The site on this target, a DUF6471 domain-containing protein from Alteromonadaceae, poses a problem of mixed chemistry. Three arginines and a lysine share its helices and loops with two acidic side chains and a few hydrophobic ones. Any polar group that the binder, an antibody Fv, buries here gives up water and needs a partner in return.

Target sequence: MDRNQWRMAVQRIVRSEMSIRGVKYQGLSDRLAEVGIDQTADNLRNKVNKGILGADLLLQILFVLNARALSVETIASVLDEHE

Starting design: VH: EVQLVESGGGLIQPGGSLRLSCVVSGFTIDDYYMSWIRQAPGKGLEWVSVILDEDNTHYADSVKGRFTISRDSSQNTLYLQMNSLRAEDTAVYYCARDNGSFYAWGQGTLVTVSS VL: DIQMTQSPSPLSASVGDRVTITCQASQDLGKSRNWYQQKPGKAPKLLIHDTSKLQAGVPSRFSGSGSGTDFTFTISSLQPEDIATYYCQQSGNFTYTFGGGTKVEIK

Modelled complex:
């Protein structure tokens, strides 16, 4: 699997959790700010759309979204979506 | 300061139409999901509709086909077009900012549907 | 349609009492489980979001917990200003459902 498939998996995981929570990028920025993490909506949108964000930011995002457990099975499922 | 101000409520006969407005300030309506929630006199809260963007809207079954949610980004205003009104649509209508919960609300506008 | 069963309704308690309100959903829509307070003639106010997270400025005597289809709201020591109607709410995948409400009164 190439790097682009992994970047698409990151994007899909984050967007899925945002959709489940009813959260747009400004809302995500607001939630991060509540726990002392400064990220603009534009920065978040750009990083998530490219699937290029640090592992710490990914964890912070999943934390403030109250995300479901992220298992290896879930990651494999997202990669199998072929896009 | 975040503010949401509803207007356009009033007394209307069954079968009539009414358009509600919600002017917001302190944030851009495009940045959040926006919803209408209603409350019949002496009753509980009922979600009515949500807009994510102009092409992505959802409705409670009780209002599908009769109500249309929309927005005007240039005026920072949310709308609810209500057609074919029924007595059971009588309620105070609130607009609310949604980020997974309804954490900012207007004060509501009363719609009374009565012969 | 998701059904939300909220109990008790109504509830009468004394100042200082621990008050617990429960909510049961017919389906688990996800993790957005919220509690609102509404006083007569006023818009609802969000107290708790995402099951257990207090909204800024909300007193610590309010708390929430739960999992799956069952979640609870607790006032650890009821105060006179807590007279209100409380609503649970679940949202997910563009489905939004409120419980029927619990009117809390002081004896």

The structures and outcomes below all come from modelling, so they are plausible predictions that no experiment has checked. Residues are numbered sequentially along each chain, without an antibody numbering scheme.

## Variant 1

What follows from heavy-chain L52F with light-chain K53R, one edit in each second CDR?

Result: Predicted affinity falls, and the starting design stays. Heavy-chain Leu52 makes a backbone hydrogen bond to target Lys24, while light-chain Lys53 only grazes target Phe63, Val64 and Asn66. The variant has no reliable pose, so contacts cannot explain the loss.

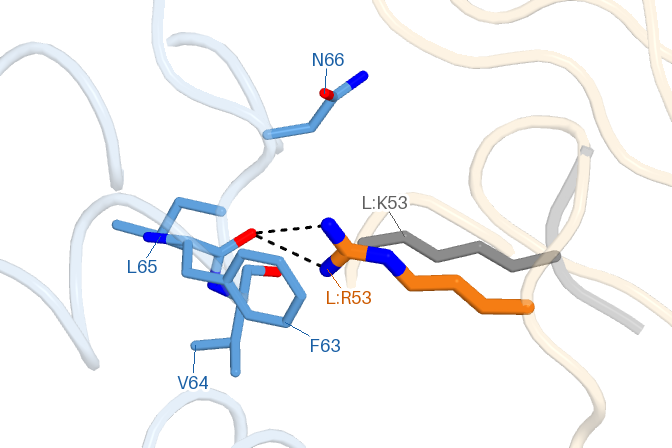
Light-chain K53R near target Phe63, Val64, Leu65 and Asn66, with the old side chain gray, the new one orange and the target blue. Here and below, any dashes link polar atoms that lie close in one sampled model; a bond that most other predictions lack is treated as absent in the text.

## Variant 2

How does heavy-chain D31N/L52F, in CDR-H1 and CDR-H2, compare?

Result: It is predicted to bind far worse and is dropped. Heavy-chain Asp31 originally rests against target Gln26, but the new pose is too uncertain to read. Both variants so far contain Phe52, suggesting that a bulky ring fits poorly near target Lys24, though neither isolates it.

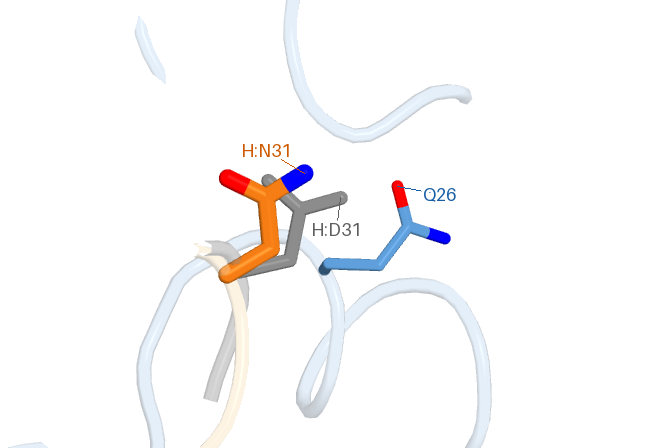
Heavy-chain D31N beside target Gln26.

## Variant 3

What happens when heavy-chain D31N is paired with light-chain S32N in CDR-L1?

Result: Predicted affinity is about the same, and neither edit is kept. Heavy-chain Asn31 packs against target Gln26 as the aspartate does, so that contact seems not to need a charge. Light-chain Asn32 turns serine's faint touch on target Arg21 into packing and a hydrogen bond to its backbone, without evident net benefit.

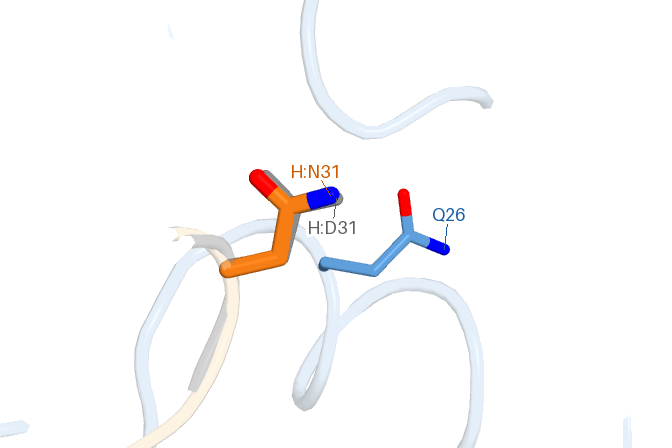
Heavy-chain D31N next to target Gln26.

## Variant 4

What is the effect of heavy-chain L52E with light-chain G92L in CDR-L3?

Result: The modelled interface improves, making this the best design so far. Heavy-chain Glu52 keeps the backbone hydrogen bond to target Lys24 and adds packing against it. An acid plausibly suits this lysine, although no salt bridge appears. Light-chain Leu92 lies against target Ile20 and Arg21, where glycine hardly reaches Ile20.

Heavy-chain Tyr33 also gains contact with target Val23, while heavy-chain Gly100 loses a backbone hydrogen bond to target Arg21. Either edit could be responsible for the gain, and both carry forward.

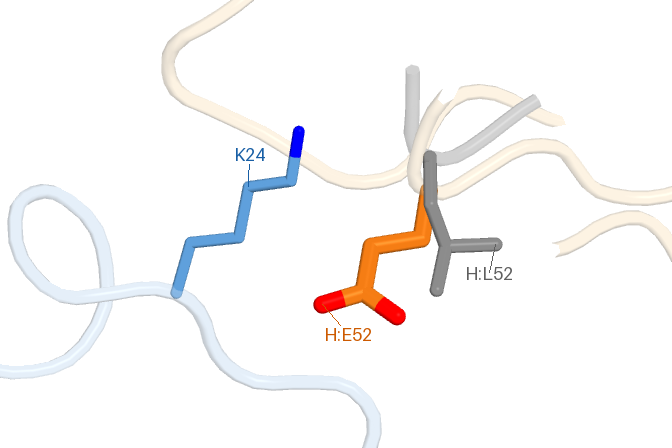
Heavy-chain L52E beside target Lys24.

## Variant 5

How does the design fare with heavy-chain Y33Q/G100F, in CDR-H1 and CDR-H3, plus light-chain L92Q?

Result: A large predicted loss rules the set out. Heavy-chain Tyr33 covers target Gly22, Val23 and Lys24, whereas glutamine holds only Gly22, through packing and a hydrogen bond. Light-chain Gln92 gives up leucine's packing. Heavy-chain Phe100 adds contacts with target Arg21, Val23, Arg31 and Leu65, but its neighbour Asn99 loses a backbone hydrogen bond to Arg31, so the ring may crowd the loop.

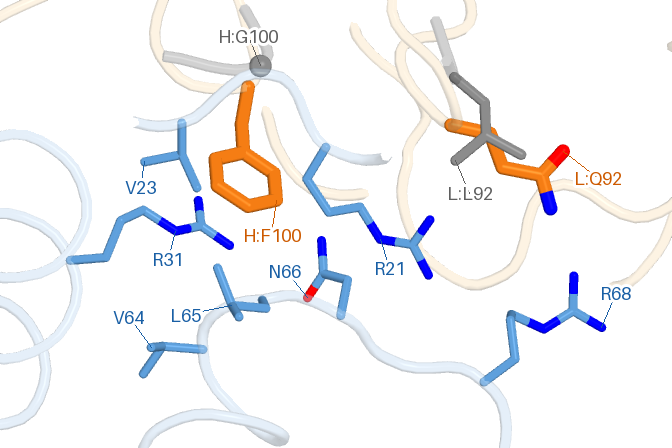
Heavy-chain G100F and light-chain L92Q among target Arg21, Val23, Arg31, Leu65 and Arg68.

## Variant 6

What comes of heavy-chain D31T with a charge reversal in CDR-L2, light-chain D50R?

Result: Predicted affinity falls sharply, and both edits are discarded. Heavy-chain Thr31 preserves the packing against target Gln26. Light-chain Asp50 forms a salt bridge with target Arg31, whereas Arg50 pairs with target Glu34 but presses its positive charge against Arg31. That repulsion is the likelier cause.

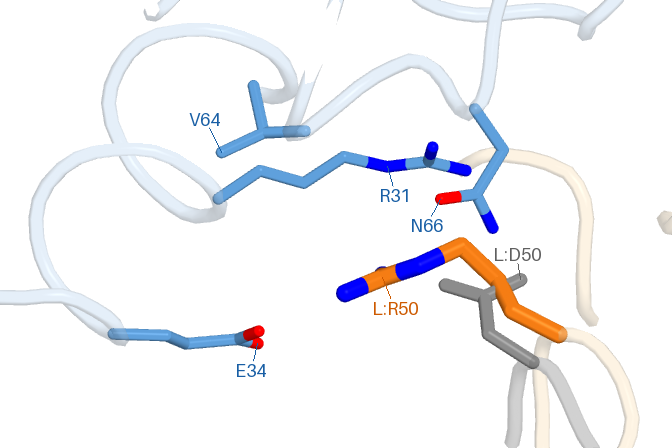
Light-chain D50R near target Arg31, Glu34, Val64 and Asn66.

## Variant 7

What does heavy-chain G100D do alongside light-chain L92I/N93T in CDR-L3?

Result: The modelled interface deteriorates greatly, so nothing is retained. Heavy-chain Asp100 gains a salt bridge with target Arg31 and packs against Arg21, both of which glycine only skims. Light-chain Ile92 loses leucine's packing, and Thr93 keeps asparagine's backbone hydrogen bond to target Ile20 without packing there. The new ion pair apparently cannot offset this, or carries a cost of its own.

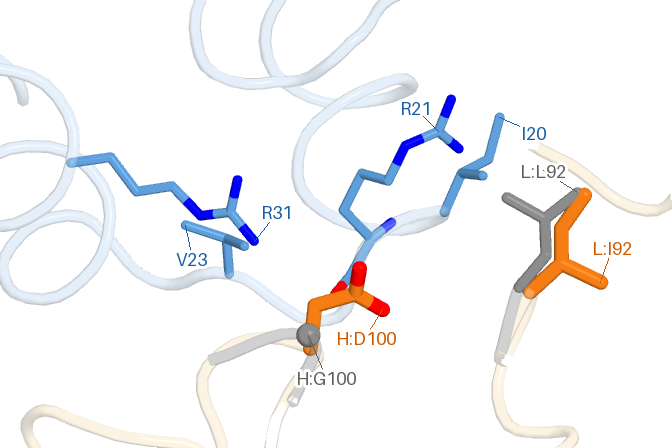
Heavy-chain G100D and light-chain L92I with target Ile20, Arg21, Val23 and Arg31.

## Variant 8

How does heavy-chain D31N/N99E, in CDR-H1 and CDR-H3, perform?

Result: This variant is predicted to bind much worse and is set aside. Heavy-chain Asn99 packs against target Val23 and Gly27 and hydrogen-bonds to Gly27 and Arg31, while glutamate holds no lasting contact. The pose shifts: heavy-chain Asn31 now bonds to target Tyr25, Gln26, Asp42 and Arg45, and heavy-chain Tyr32 loses its hydrogen bond to target Asp30. Since D31N appears tolerated in variant 3, Asn99 is probably an anchor.

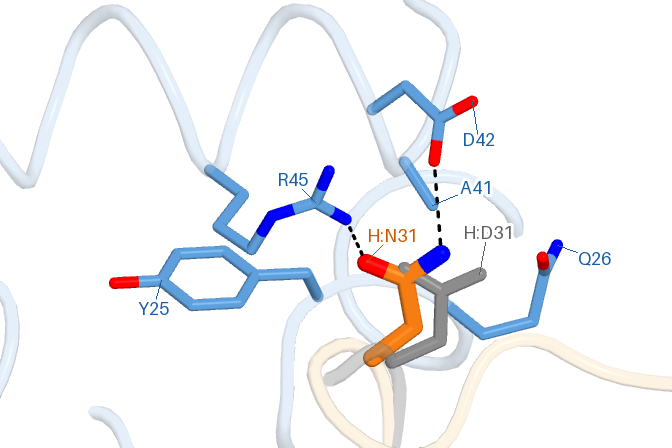
Heavy-chain D31N with target Tyr25, Gln26, Ala41, Asp42 and Arg45, the old binder laid onto the new pose.

## Variant 9

What is the outcome of light-chain T51A/F94L, in CDR-L2 and CDR-L3?

Result: A predicted gain makes this the best design so far, with both edits kept. Light-chain position 51 has no stable target contact before or after. Light-chain Phe94 only brushes target Ser19, while Leu94 settles against Ile20, perhaps a better hydrophobic fit. However, light-chain Leu92 loses its packing and Asn93 its backbone hydrogen bond, so contacts explain the gain only partly.

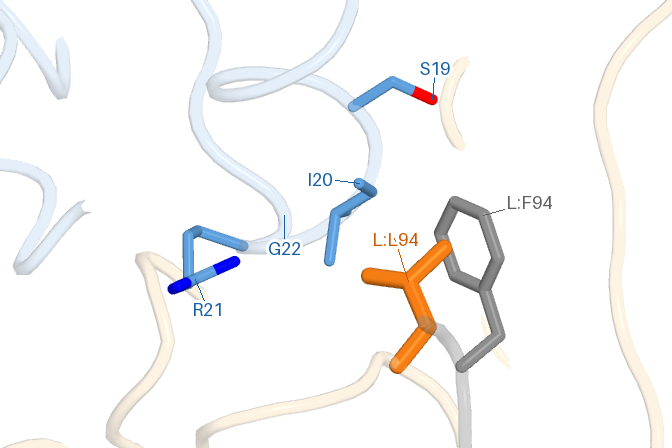
Light-chain F94L beside target Ser19, Ile20, Arg21 and Gly22.

## Variant 10

What happens with heavy-chain D30N/G100D, which moves an acid from CDR-H1 to CDR-H3?

Result: Predicted affinity falls steeply, and the pair is dropped. Heavy-chain Asn30 retains the backbone hydrogen bond to target Lys24, and Asp100 again forms a salt bridge with target Arg31. The contacts do not account for the loss. With every replacement of Gly100 so far appearing in a poorer variant, the loop may need glycine's small size or flexibility.

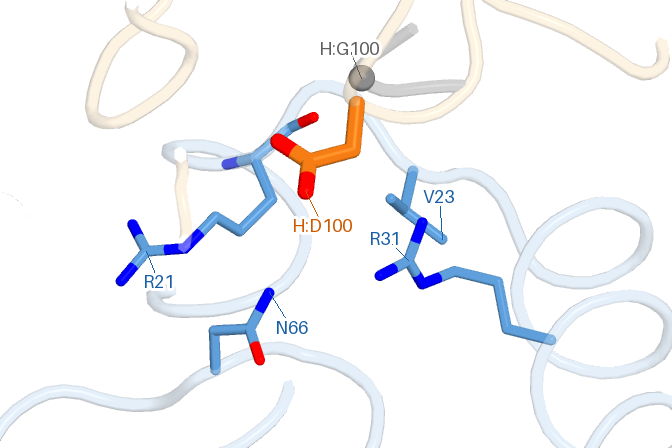
Heavy-chain G100D near target Arg21, Val23, Arg31 and Asn66.

## Variant 11

How does heavy-chain N99L combine with light-chain S32Y/K53N?

Result: The combination is predicted to bind far worse and goes no further. Heavy-chain Leu99 still packs against target Gly27 but lacks the amide that hydrogen-bonds to its backbone, again suggesting a role for asparagine. Light-chain Ser32, by now bonded to target Asn66, becomes a tyrosine that packs and bonds with both Arg21 and Asn66. Light-chain Asn53 loses a marginal touch on target Val35. The lost amide and the added bulk could each contribute.

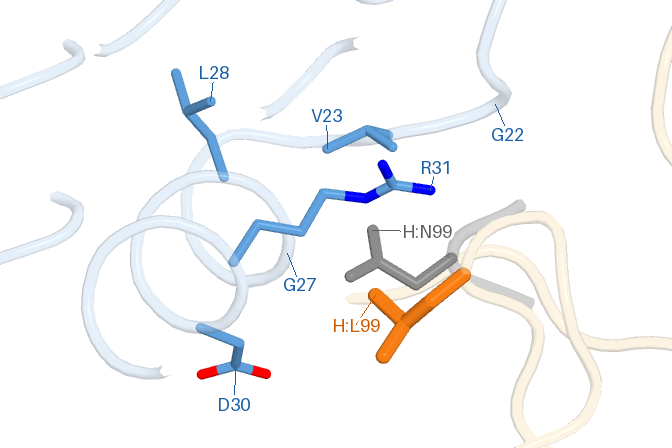
Heavy-chain N99L among target Gly22, Val23, Gly27, Leu28, Asp30 and Arg31.

## Variant 12

What follows from restoring two starting residues, through heavy-chain E52L and light-chain L94F?

Result: The predicted loss is large, so Glu52 and Leu94 stay. Heavy-chain Leu52 keeps the backbone hydrogen bond to target Lys24 but loses the packing, and light-chain Phe94 gives up target Ile20. Heavy-chain Tyr33 also loses target Val23, and light-chain His49 its hydrogen bond to target Glu34. At least one of the two replaced residues appears to matter.

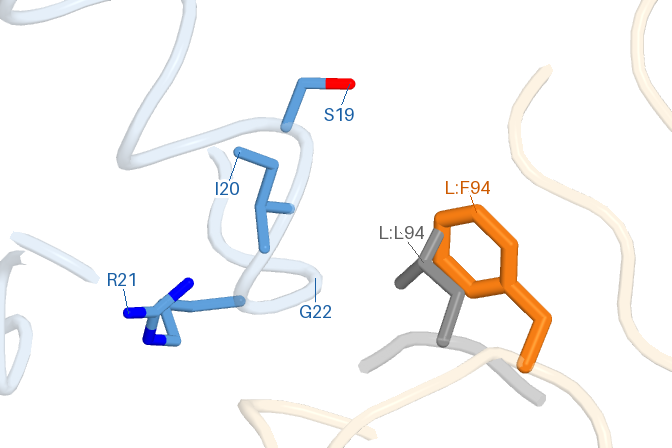
Light-chain L94F near target Ser19, Ile20, Arg21 and Gly22.

## Variant 13

What is the effect of heavy-chain D55E in CDR-H2 with light-chain T95L in CDR-L3?

Result: The modelled interface is about as good as before, and the edits are not adopted. Neither position touches the target consistently with either side chain. Elsewhere, light-chain Leu94 gains a backbone hydrogen bond with target Ile20, while heavy-chain Tyr32 stops packing against target Asp30.

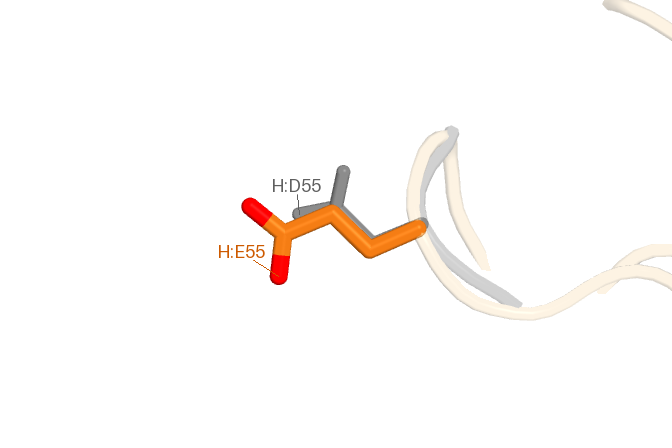
Heavy-chain D55E, with no target residue close enough to draw.

## Variant 14

How does heavy-chain D98G in CDR-H3 fare with light-chain N93I in CDR-L3?

Result: Predicted affinity falls a long way, and neither edit survives. Heavy-chain Asp98 only grazes target Gly22, as light-chain Asn93 does target Ile20. The variant yields no trustworthy pose, leaving the cause open. Glycine may loosen one loop, or branched isoleucine may strain the other.

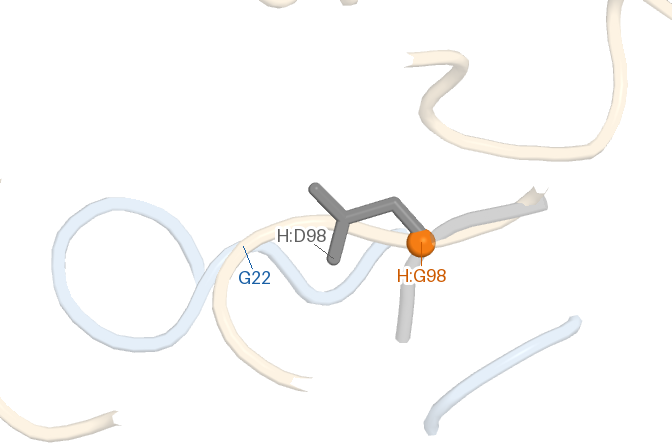
Heavy-chain D98G near target Gly22, the variant laid onto the earlier design's pose.

## Variant 15

What comes of heavy-chain D98A with light-chain L92D/T95L?

Result: This variant is predicted to bind better and becomes the best design so far. Light-chain Leu92 has only glancing contacts by this stage, whereas Asp92 forms salt bridges with target Arg21 and Arg68. Heavy-chain Ala98 and light-chain Leu95 make no steady contact, but heavy-chain Asn99 gains packing and another hydrogen bond with target Arg31. The salt bridges are the most direct explanation, though Ala98 may help position its neighbour. All three edits carry forward.

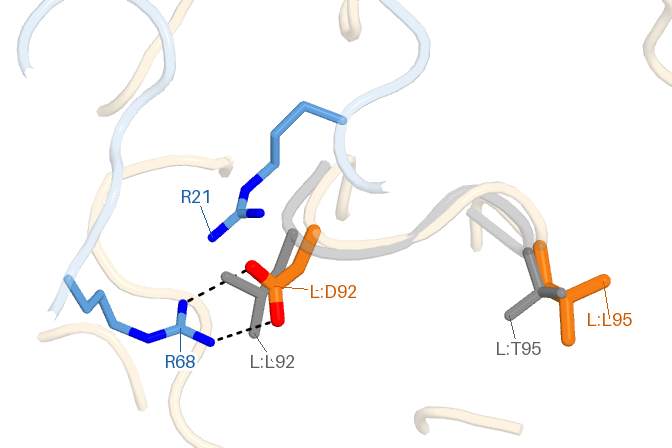
Light-chain L92D/T95L with target Arg21 and Arg68.

## Variant 16

What happens with heavy-chain Y32R in CDR-H1 and light-chain S32Q/L94E?

Result: The modelled interface deteriorates markedly, and the edits are rejected. Heavy-chain Tyr32 packs along target Gln26, Gly27 and Asp30 and hydrogen-bonds to Asp30. Arginine makes a salt bridge there but packs only against Gln26. Light-chain Gln32 trades serine's bond to target Asn66 for contacts with Arg21, and Glu94 packs against target Ser19, which leucine only skims.

Heavy-chain Asn99 also loses its added grip on target Arg31, and light-chain Asp28 a backbone hydrogen bond to target Arg68. The new salt bridge seems too little to repay these losses.

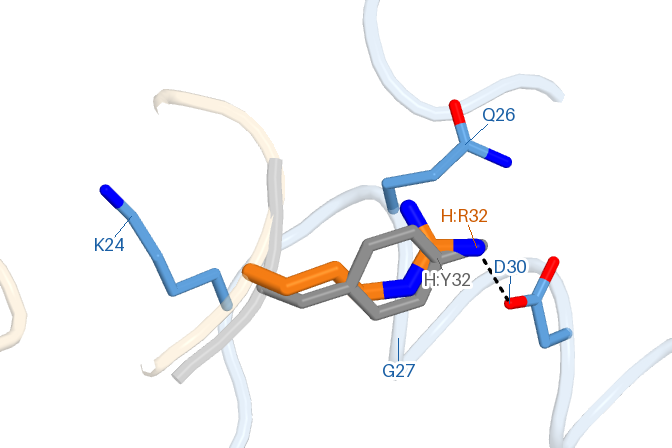
Heavy-chain Y32R beside target Lys24, Gln26, Gly27 and Asp30.

## What the target wants

The overall best is variant 15, which differs from the start by heavy-chain L52E/D98A and light-chain T51A/G92D/F94L/T95L. It is predicted to bind far better than the starting design, with a confidently modelled interface.

Final design: VH: EVQLVESGGGLIQPGGSLRLSCVVSGFTIDDYYMSWIRQAPGKGLEWVSVIEDEDNTHYADSVKGRFTISRDSSQNTLYLQMNSLRAEDTAVYYCARANGSFYAWGQGTLVTVSS VL: DIQMTQSPSPLSASVGDRVTITCQASQDLGKSRNWYQQKPGKAPKLLIHDASKLQAGVPSRFSGSGSGTDFTFTISSLQPEDIATYYCQQSDNLLYTFGGGTKVEIK

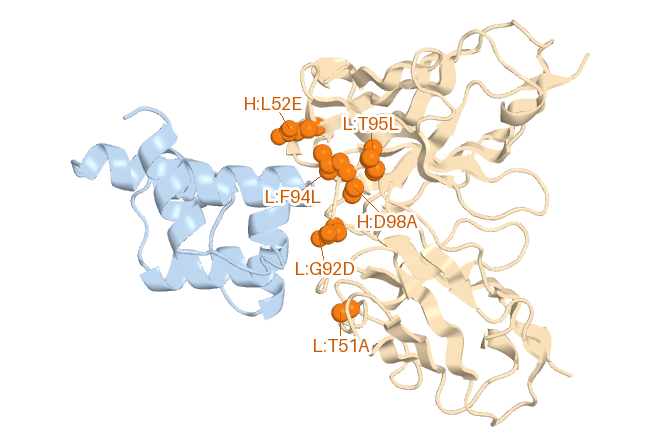
The whole final complex, with the target pale blue, the binder pale orange and the side chains that differ from the start as orange spheres.

On the heavy chain, the predictions favor tyrosines at 32 and 33, covering the target's Gln26–Asp30 helix and Gly22–Lys24 loop. They also favor glutamate at 52 beside target Lys24, asparagine at 99 bonding to target Gly27 and Arg31, and glycine at 100.

On the light chain, they favor aspartate at 92 between target Arg21 and Arg68, with the backbones of residues 28 and 29 also holding Arg68. Small polar Ser32 and Asp50 bond to target Asn66, and His49 bonds to target Glu34. Leucine seems preferable to phenylalanine at 94, although its final contact is light.

The predictions argue against phenylalanine at heavy-chain 52, replacing heavy-chain Asn99 or Gly100, and a positive charge at light-chain 50. These are inferences, since every variant combines edits. An added salt bridge is no guarantee either: the favored one matches the target's charges while leaving the tyrosine packing and the asparagine's hydrogen bonds intact.